Antibody Fv variants against a bacterial Mrr domain protein

A leucine on one of the target's strands gave this site its character: a hydrophobic side chain, touched by both antibody chains, just ahead of a loop rich in charged residues. The target was a bacterial restriction endonuclease type IV Mrr domain-containing protein, possibly just one domain of it. Every structure and every effect on binding described here came from computation rather than experiment.

Target sequence: MSKHESWRTRQYWKEVGGLLIEEFYAVRRSDKNNTAGRHIDGVIVLGEKEQIAKSSVYDLQGKDIIVIQTKASRLGMYLMGQAFFSRELMKRFKPNSIRVVAICKQSDVEMEKLCAEHNIQVVVIPDK

Starting Fv: VH: EVQLVQSGAEVKKPGASVKVSCKASGYDIRKGWIHWVRQAPGQGLEWIGGIHLLVGFTKYRQKFQGRVTMTADTSTSTVYMELSSLRSEDTAVYYCARRGNKGDPNDTPEQEFVWGQGTLVTVSS VL: DVQVTQSPSSLSASVGDRVTITCRSSQSLQDVSGTSQLSWYLHKPGKAPQLLIYEASNRASGVPDRFSGSGSGTDFTLTISSLQPEDFATYYCMQSKGVQLTFGQGTKVEIK

Backbone model:
Amino acid sequence: MSKHESWRTRQYWKEVGGLLIEEFYAVRRSDKNNTAGRHIDGVIVLGEKEQIAKSSVYDLQGKDIIVIQTKASRLGMYLMGQAFFSRELMKRFKPNSIRVVAICKQSDVEMEKLCAEHNIQVVVIPDK
Amino acid sequence: EVQLVQSGAEVKKPGASVKVSCKASGYDIRKGWIHWVRQAPGQGLEWIGGIHLLVGFTKYRQKFQGRVTMTADTSTSTVYMELSSLRSEDTAVYYCARRGNKGDPNDTPEQEFVWGQGTLVTVSS
Amino acid sequence: DVQVTQSPSSLSASVGDRVTITCRSSQSLQDVSGTSQLSWYLHKPGKAPQLLIYEASNRASGVPDRFSGSGSGTDFTLTISSLQPEDFATYYCMQSKGVQLTFGQGTKVEIK
């Protein structure tokens, strides 16, 4: 996650609160199983004390979470695909509930309609 | 200074509904949580549920699921708790409590929770 | 859900006595920084709950030195070193690690 993406993720998190886990390690790399490692840009654990986790792993079972994917660009299908499939990847951790947020620099009316149809919240955080 | 001021005491008949208000000042009610807690006569403190306005998230204790609704009016900085199908066992003092987050530089771990003064709800025939 | 068990449910003591109240959680209350999200409240009829101890062991501002908290993880203790007449109240531990808040059953402290 770039400096511009990390900054936007943290700005959203400051409005929400809770525990922020940056670069959550969702899928372990396995050359044997032809699997790339996958990190989620941010995961917020709701109801916990406002802080940033020092680890990219955390026990999410039974937790209420927000899954965040961030780009320092206009809302587009690459970000939307990451957000959509991140929900599915996170189900393996058996949280109580999952909300999905796509953070972008600038929105797009047609892409927002698609995000809404798939319960992906769009958050716009412009450049500083 | 963060303050929570609740609506006044209410007397209700069984089967009715009650809506208790909690007006916040000194912070943005979209940030952090508003929880509701009650104490019936001779009983301990009992969590009812909580709402986070920015996220649009509510969570209720299982016991109250289906009878409680939490809403807010951000223009008046007021959160509401509505409890329906009232029974005599619902007679209690109802408290709202703010749980903050570190968006405010004056928030400390000691001041994480700020309580309203309580609202007596009496349910009687 | 996190269960919190508090004991005793009531006690009678004289002014000057040392009082100890315990609180046990079904799950660790330590957050990622190692800080336990457990607080102690004093509650008198007709008043809002009053914070005594936050994060297991830190005394809130204006709370007399006779109140102290200890413990971490799952086992916690509130101690009143020398009970005073104004300490007649019901005491609650509260866990706040997640969205749901959980109170202990309460300890009613009665002065003989």

H: and L: mark the binder's heavy and light chains, and residues without a prefix belong to the target. Numbering runs sequentially along each chain.

In the starting model, CDR-H2 lay across helix residues Glu15 and Val16 and strand residues Leu46, Asp64, Ile66 and Arg99. CDR-H3, CDR-L1 and CDR-L2 met the loop running from Gly47 to Gln51.

1. The first candidate had isoleucine in place of H:Val55 and tryptophan in place of H:Phe57, both in CDR-H2, plus serine in place of L:Asp31 in CDR-L1. The valine had touched Val16, Leu46 and Ile66, the phenylalanine had rested against Leu46, Asp64 and Arg99, and the aspartate had hydrogen-bonded to Gln51. This variant was predicted to lose a great deal of affinity relative to the start. The isoleucine missed Leu46, the tryptophan traded Asp64 for Ser97, and the serine only grazed Glu48 and Lys63. H:His52 also lost its hydrogen bond to the Val16 backbone, while the light chain picked up bonds to Gly47 and Glu48. The interface seemed to have shifted, though no single edit could be blamed.

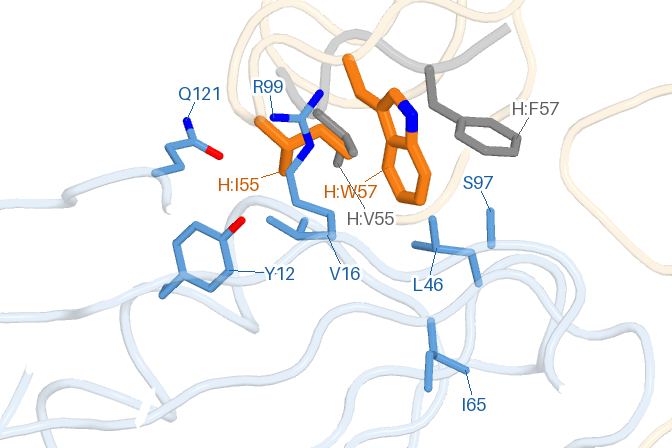
Tryptophan in place of H:Phe57 and isoleucine in place of H:Val55 near Val16, Leu46 and Arg99, with old side chains gray, new ones orange and target residues blue. These views use one predicted model apiece and draw its polar contacts as dashes; the description keeps to bonds found in a majority of the models.

2. Next came tyrosine in place of L:Asp31, the hydrogen-bonding partner of Gln51. Incorporating it sharply reduced predicted affinity. The tyrosine lay against Glu48 and Lys49 and bonded to the backbone of Gly47 and Lys49, but the Gln51 bond was gone. A large ring probably suited this spot less well than a short hydrogen-bond acceptor, despite the new contacts.

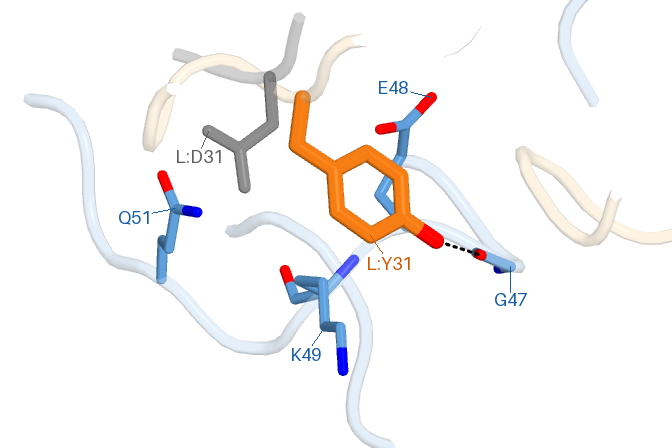
Tyrosine in place of L:Asp31, with Gly47, Glu48, Lys49 and Gln51.

3. This candidate put glutamate in place of H:Lys102, a CDR-H3 residue that had leaned on Glu50 and bonded to it through its own backbone. Against the best design so far, still the start, computed affinity was similar, and the edit was not kept. The glutamate left Glu50 and only brushed Lys49. Since reversing the charge made so little difference, the lysine had probably contributed little.

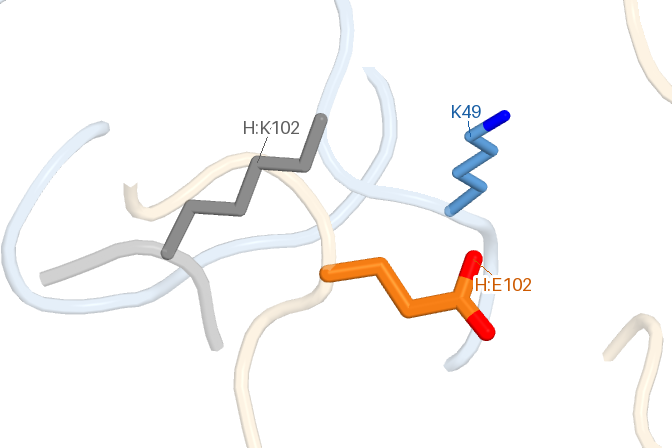
Glutamate in place of H:Lys102 near Lys49, with the old binder laid onto the new pose.

4. Three edits came together: methionine in place of H:His52 in CDR-H2, arginine in place of H:Gly103 in CDR-H3, and threonine in place of L:Ser33 in CDR-L1. The histidine had sat against Val16 and bonded to its backbone, while the glycine and serine had skimmed Glu50 and Gln51, respectively. For this variant, modelled affinity declined steeply. The arginine reached Trp13 and Lys14 and the threonine settled against Gln51, but the methionine touched Val16 without the hydrogen bond. L:Asp31 also lost its bond to Gln51, and H:Lys102 came near the like-charged Lys49. The missing bonds and the repulsion may have outweighed the added packing, though the edits' shares could not be separated.

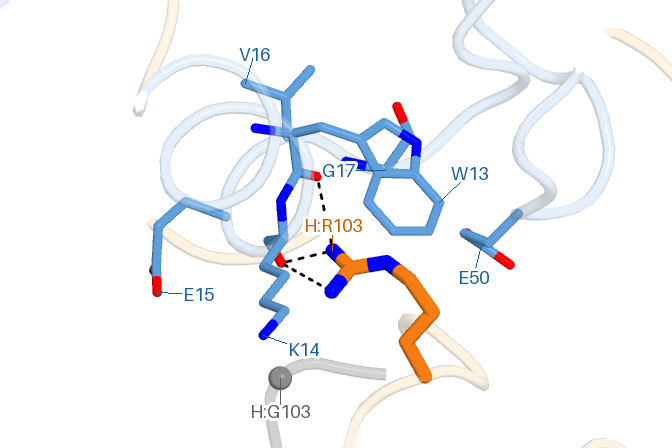
Arginine in place of H:Gly103 near Trp13, Lys14 and Glu50, with the old binder laid onto the new pose.

5. Here glutamate stood in place of H:Val55, which had nestled among Val16, Leu46 and Ile66. The glutamate variant was predicted to lose affinity heavily. Its bound arrangement was too uncertain for contacts to be read. A likely cause was the cost of stripping water from a carboxylate to seat it among hydrophobic side chains.

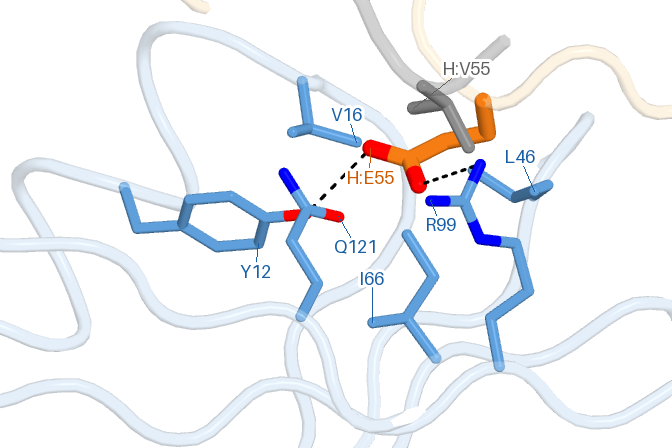
Glutamate in place of H:Val55, with Val16, Leu46, Ile66 and Arg99.

6. This candidate combined asparagine in place of H:Lys59 in CDR-H2, tyrosine in place of L:Gln37 in CDR-L1, and asparagine in place of L:Lys97 in CDR-L3. H:Lys59 had formed a salt bridge with Asp64, L:Gln37 had just reached Lys49, and L:Lys97 had sat near the similarly charged Lys63. Incorporating the set greatly reduced computed affinity, and the binder could not be placed reliably. Removing the salt bridge and adding a bulky ring were both plausible causes.

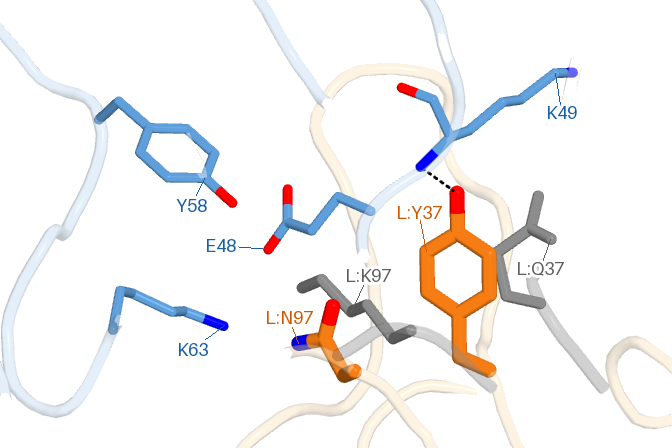
Asparagine in place of L:Lys97 and tyrosine in place of L:Gln37, with Glu48, Lys49, Tyr58 and Lys63.

7. Asparagine in place of L:Lys97, the neighbour of Lys63, was then tried alone. Predicted affinity was similar to that of the best design so far, so the lysine stayed. The asparagine's backbone bonded to Lys63, L:Gly98 made a backbone-to-backbone bond with Gly47, and L:Val99 reached Asp64. These contacts did not explain the lack of a gain. The result did suggest that the previous candidate's loss involved one or both of its other edits.

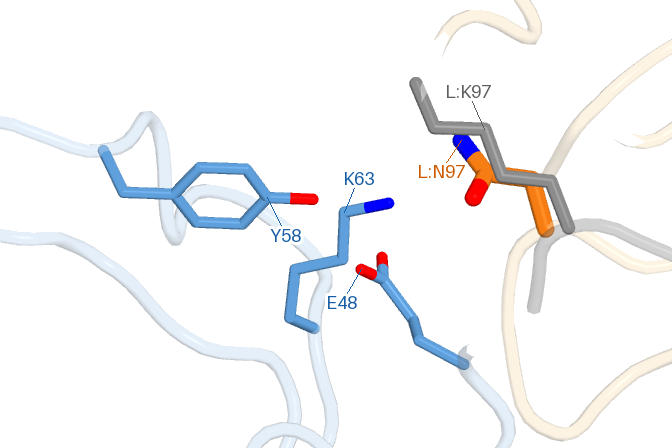
Asparagine in place of L:Lys97, with Glu48, Tyr58 and Lys63.

8. The next edit was alanine in place of H:His52, which had both touched Val16 and hydrogen-bonded to its backbone. For the alanine variant, predicted affinity declined severely, and no dependable model of the complex emerged. Neither alanine nor the methionine of candidate 4 had a side chain suited to that bond, so the histidine's polar ring was probably an anchor.

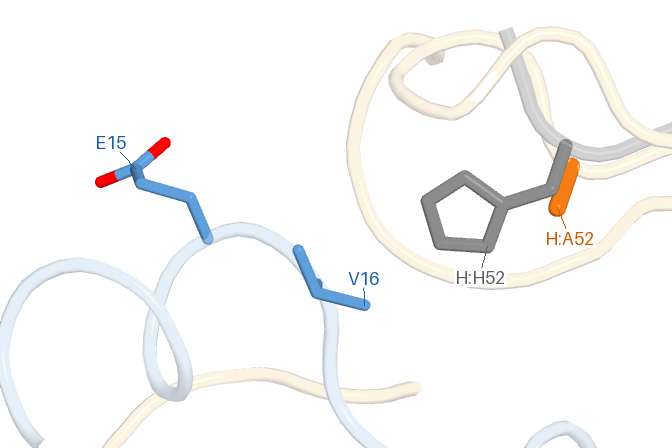
Alanine in place of H:His52, with Glu15 and Val16.

9. In CDR-L2, tryptophan went in place of L:Glu55, the salt-bridge partner of Lys49. The tryptophan variant roughly kept its modelled affinity and was not carried forward. The ring lay against Lys49, so packing along the lysine's long side chain may have made up for the lost charge pair.

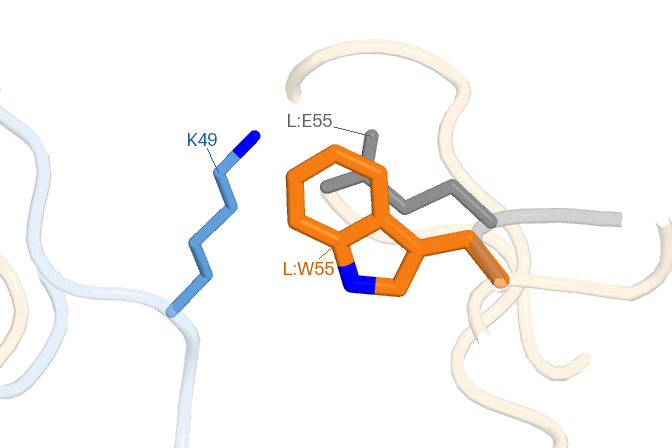
Tryptophan in place of L:Glu55, beside Lys49.

10. This candidate had phenylalanine in place of H:Gly103, which had made only glancing contact with Glu50. Incorporating it boosted predicted affinity, and the variant became the best design so far. The ring spanned Trp13 and Lys14 on the helix and Glu50 on the loop. In addition, H:Lys102 bonded to the Glu50 backbone, the L:Ser33 backbone bonded to Gln51, and L:Asp31 met Lys49. Covering unused helix surface was the likely benefit. Arginine had reached the same helix residues in candidate 4, but the accompanying edits obscured its effect.

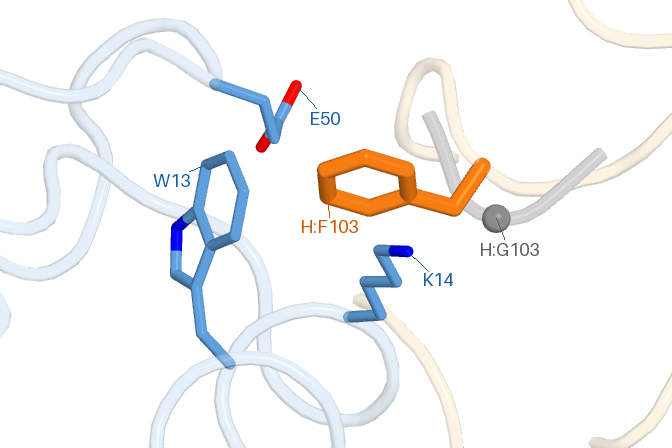
Phenylalanine in place of H:Gly103, with Trp13, Lys14 and Glu50.

11. On that background came isoleucine in place of L:Val99, a CDR-L3 residue resting on Leu46. Computed affinity was higher than for the best design so far, and this edit was also kept. The isoleucine held on to Leu46 and extended to Asp64, while L:Lys97 no longer sat against Glu48 or near Lys63. The extra carbon probably filled the space more snugly. Relief of repulsion was a weaker explanation, given how little removing that lysine had done in candidate 7.

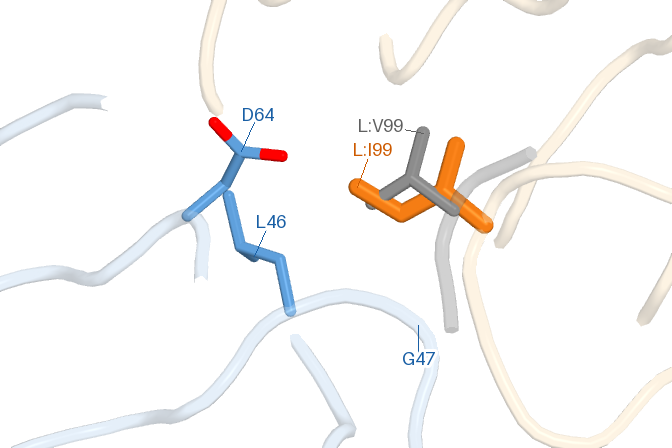
Isoleucine in place of L:Val99, with Leu46, Gly47 and Asp64.

12. The next candidate added isoleucine in place of H:Val55, asparagine in place of its CDR-H2 neighbour H:Gly56, and glutamine in place of H:Lys102. By this stage the valine touched Val16 and Ile66, the glycine's backbone bonded to Arg99, and the lysine lay on Glu50 and bonded to its backbone. For this variant, predicted affinity improved, and all three edits were carried forward. The isoleucine kept Val16, exchanged Ile66 for Leu46 and bonded to Arg99 through its backbone, while the asparagine and glutamine preserved their predecessors' contacts. CDR-H2 may have seated more closely, but no edit could be credited individually. The same isoleucine had appeared in candidate 1, so that loss had not been grounds to rule it out.

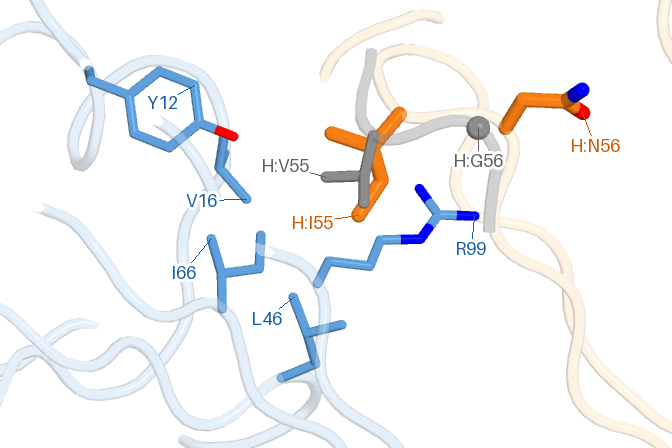
Isoleucine in place of H:Val55 and asparagine in place of H:Gly56, with Val16, Leu46, Ile66 and Arg99.

13. Threonine was tried in place of H:Gln111, a CDR-H3 residue with no consistent target contact. The threonine variant was predicted to keep about the same affinity and was not adopted. It made no lasting contact either, presumably the reason it mattered so little.

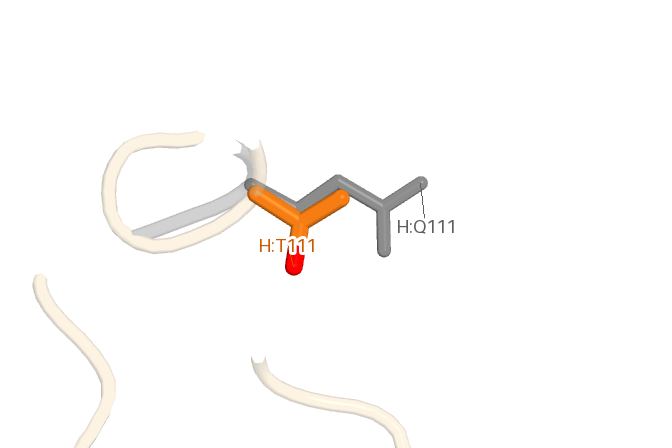
Threonine in place of H:Gln111, with no target residue near enough to draw.

14. This candidate had serine in place of H:Trp33 in CDR-H1, tyrosine in place of H:Phe103, and methionine in place of L:Ile99. The tryptophan had rested on Gly47, the phenylalanine on Trp13, Lys14 and Glu50, and the isoleucine on Leu46 and Asp64. Incorporating these edits cut computed affinity drastically and left the binding geometry uncertain. Shrinking the tryptophan could have opened a cavity, but the added hydroxyl or the more flexible methionine could also have been responsible.

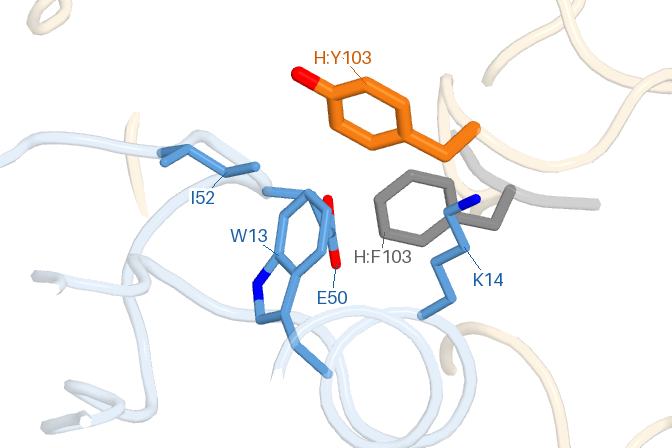
Tyrosine in place of H:Phe103, with Trp13, Lys14, Glu50 and Ile52.

15. In CDR-L3, tyrosine went in place of L:Ser96, which had lightly touched Gly47. Modelled affinity was similar to that of the best design so far, and the serine stayed. Despite its size, the tyrosine also only grazed Gly47, so its ring apparently found no useful target surface.

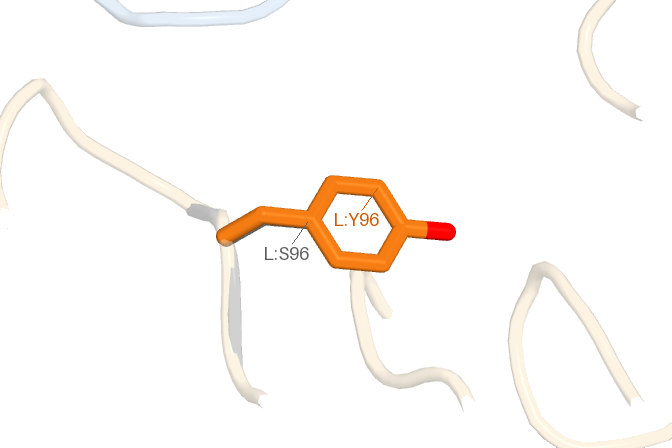
Tyrosine in place of L:Ser96, with no target residue near enough to draw.

16. This candidate put arginine in place of H:Gln102, which had lain against Glu50 and bonded to its backbone. For the arginine variant, predicted affinity held about steady, and the glutamine was retained. The arginine still touched Glu50, now bonding through its own backbone, and also pressed against the like-charged Lys49, while L:Asp31 lost its bond to Gln51. The extra packing may have roughly offset those costs.

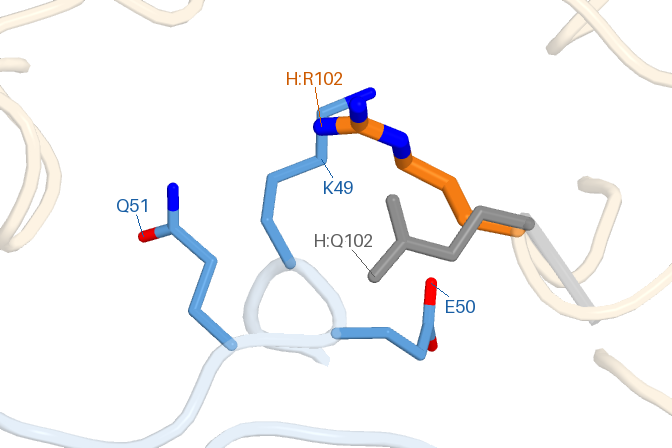
Arginine in place of H:Gln102, with Lys49, Glu50 and Gln51.

The best design overall was candidate 12, predicted to bind far better than the start. It carried H:Ile55, H:Asn56, H:Gln102, H:Phe103 and L:Ile99, and its interface was modelled with confidence.

Final Fv: VH: EVQLVQSGAEVKKPGASVKVSCKASGYDIRKGWIHWVRQAPGQGLEWIGGIHLLINFTKYRQKFQGRVTMTADTSTSTVYMELSSLRSEDTAVYYCARRGNQFDPNDTPEQEFVWGQGTLVTVSS VL: DVQVTQSPSSLSASVGDRVTITCRSSQSLQDVSGTSQLSWYLHKPGKAPQLLIYEASNRASGVPDRFSGSGSGTDFTLTISSLQPEDFATYYCMQSKGIQLTFGQGTKVEIK

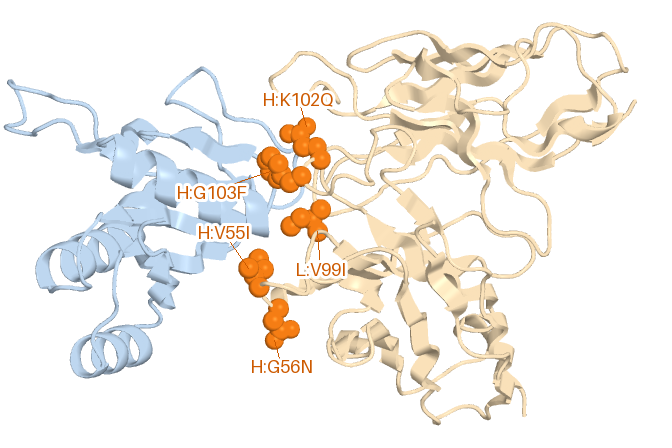
The whole final complex, with the target pale blue, the binder pale orange and the side chains that differ from the start as orange spheres.

For this target, the predictions favored a hydrophobic centre over Val16 and Leu46, with valine or isoleucine at H:55 and isoleucine at L:99, extended toward Trp13 and Lys14 by phenylalanine at H:103. Around it they favored histidine at H:52 to bond with the Val16 backbone and aspartate at L:31 facing Gln51. H:Trp33, H:Phe57 and the salt bridge from H:Lys59 to Asp64 also looked worth keeping, although each was changed only alongside other edits.

There was more latitude at H:102, H:111, L:55, L:96 and L:97, where the single edits tried hardly moved predicted affinity. The predictions argued most clearly against a negative charge at H:55, a side chain unable to hydrogen-bond at H:52, and a bulky ring at L:31.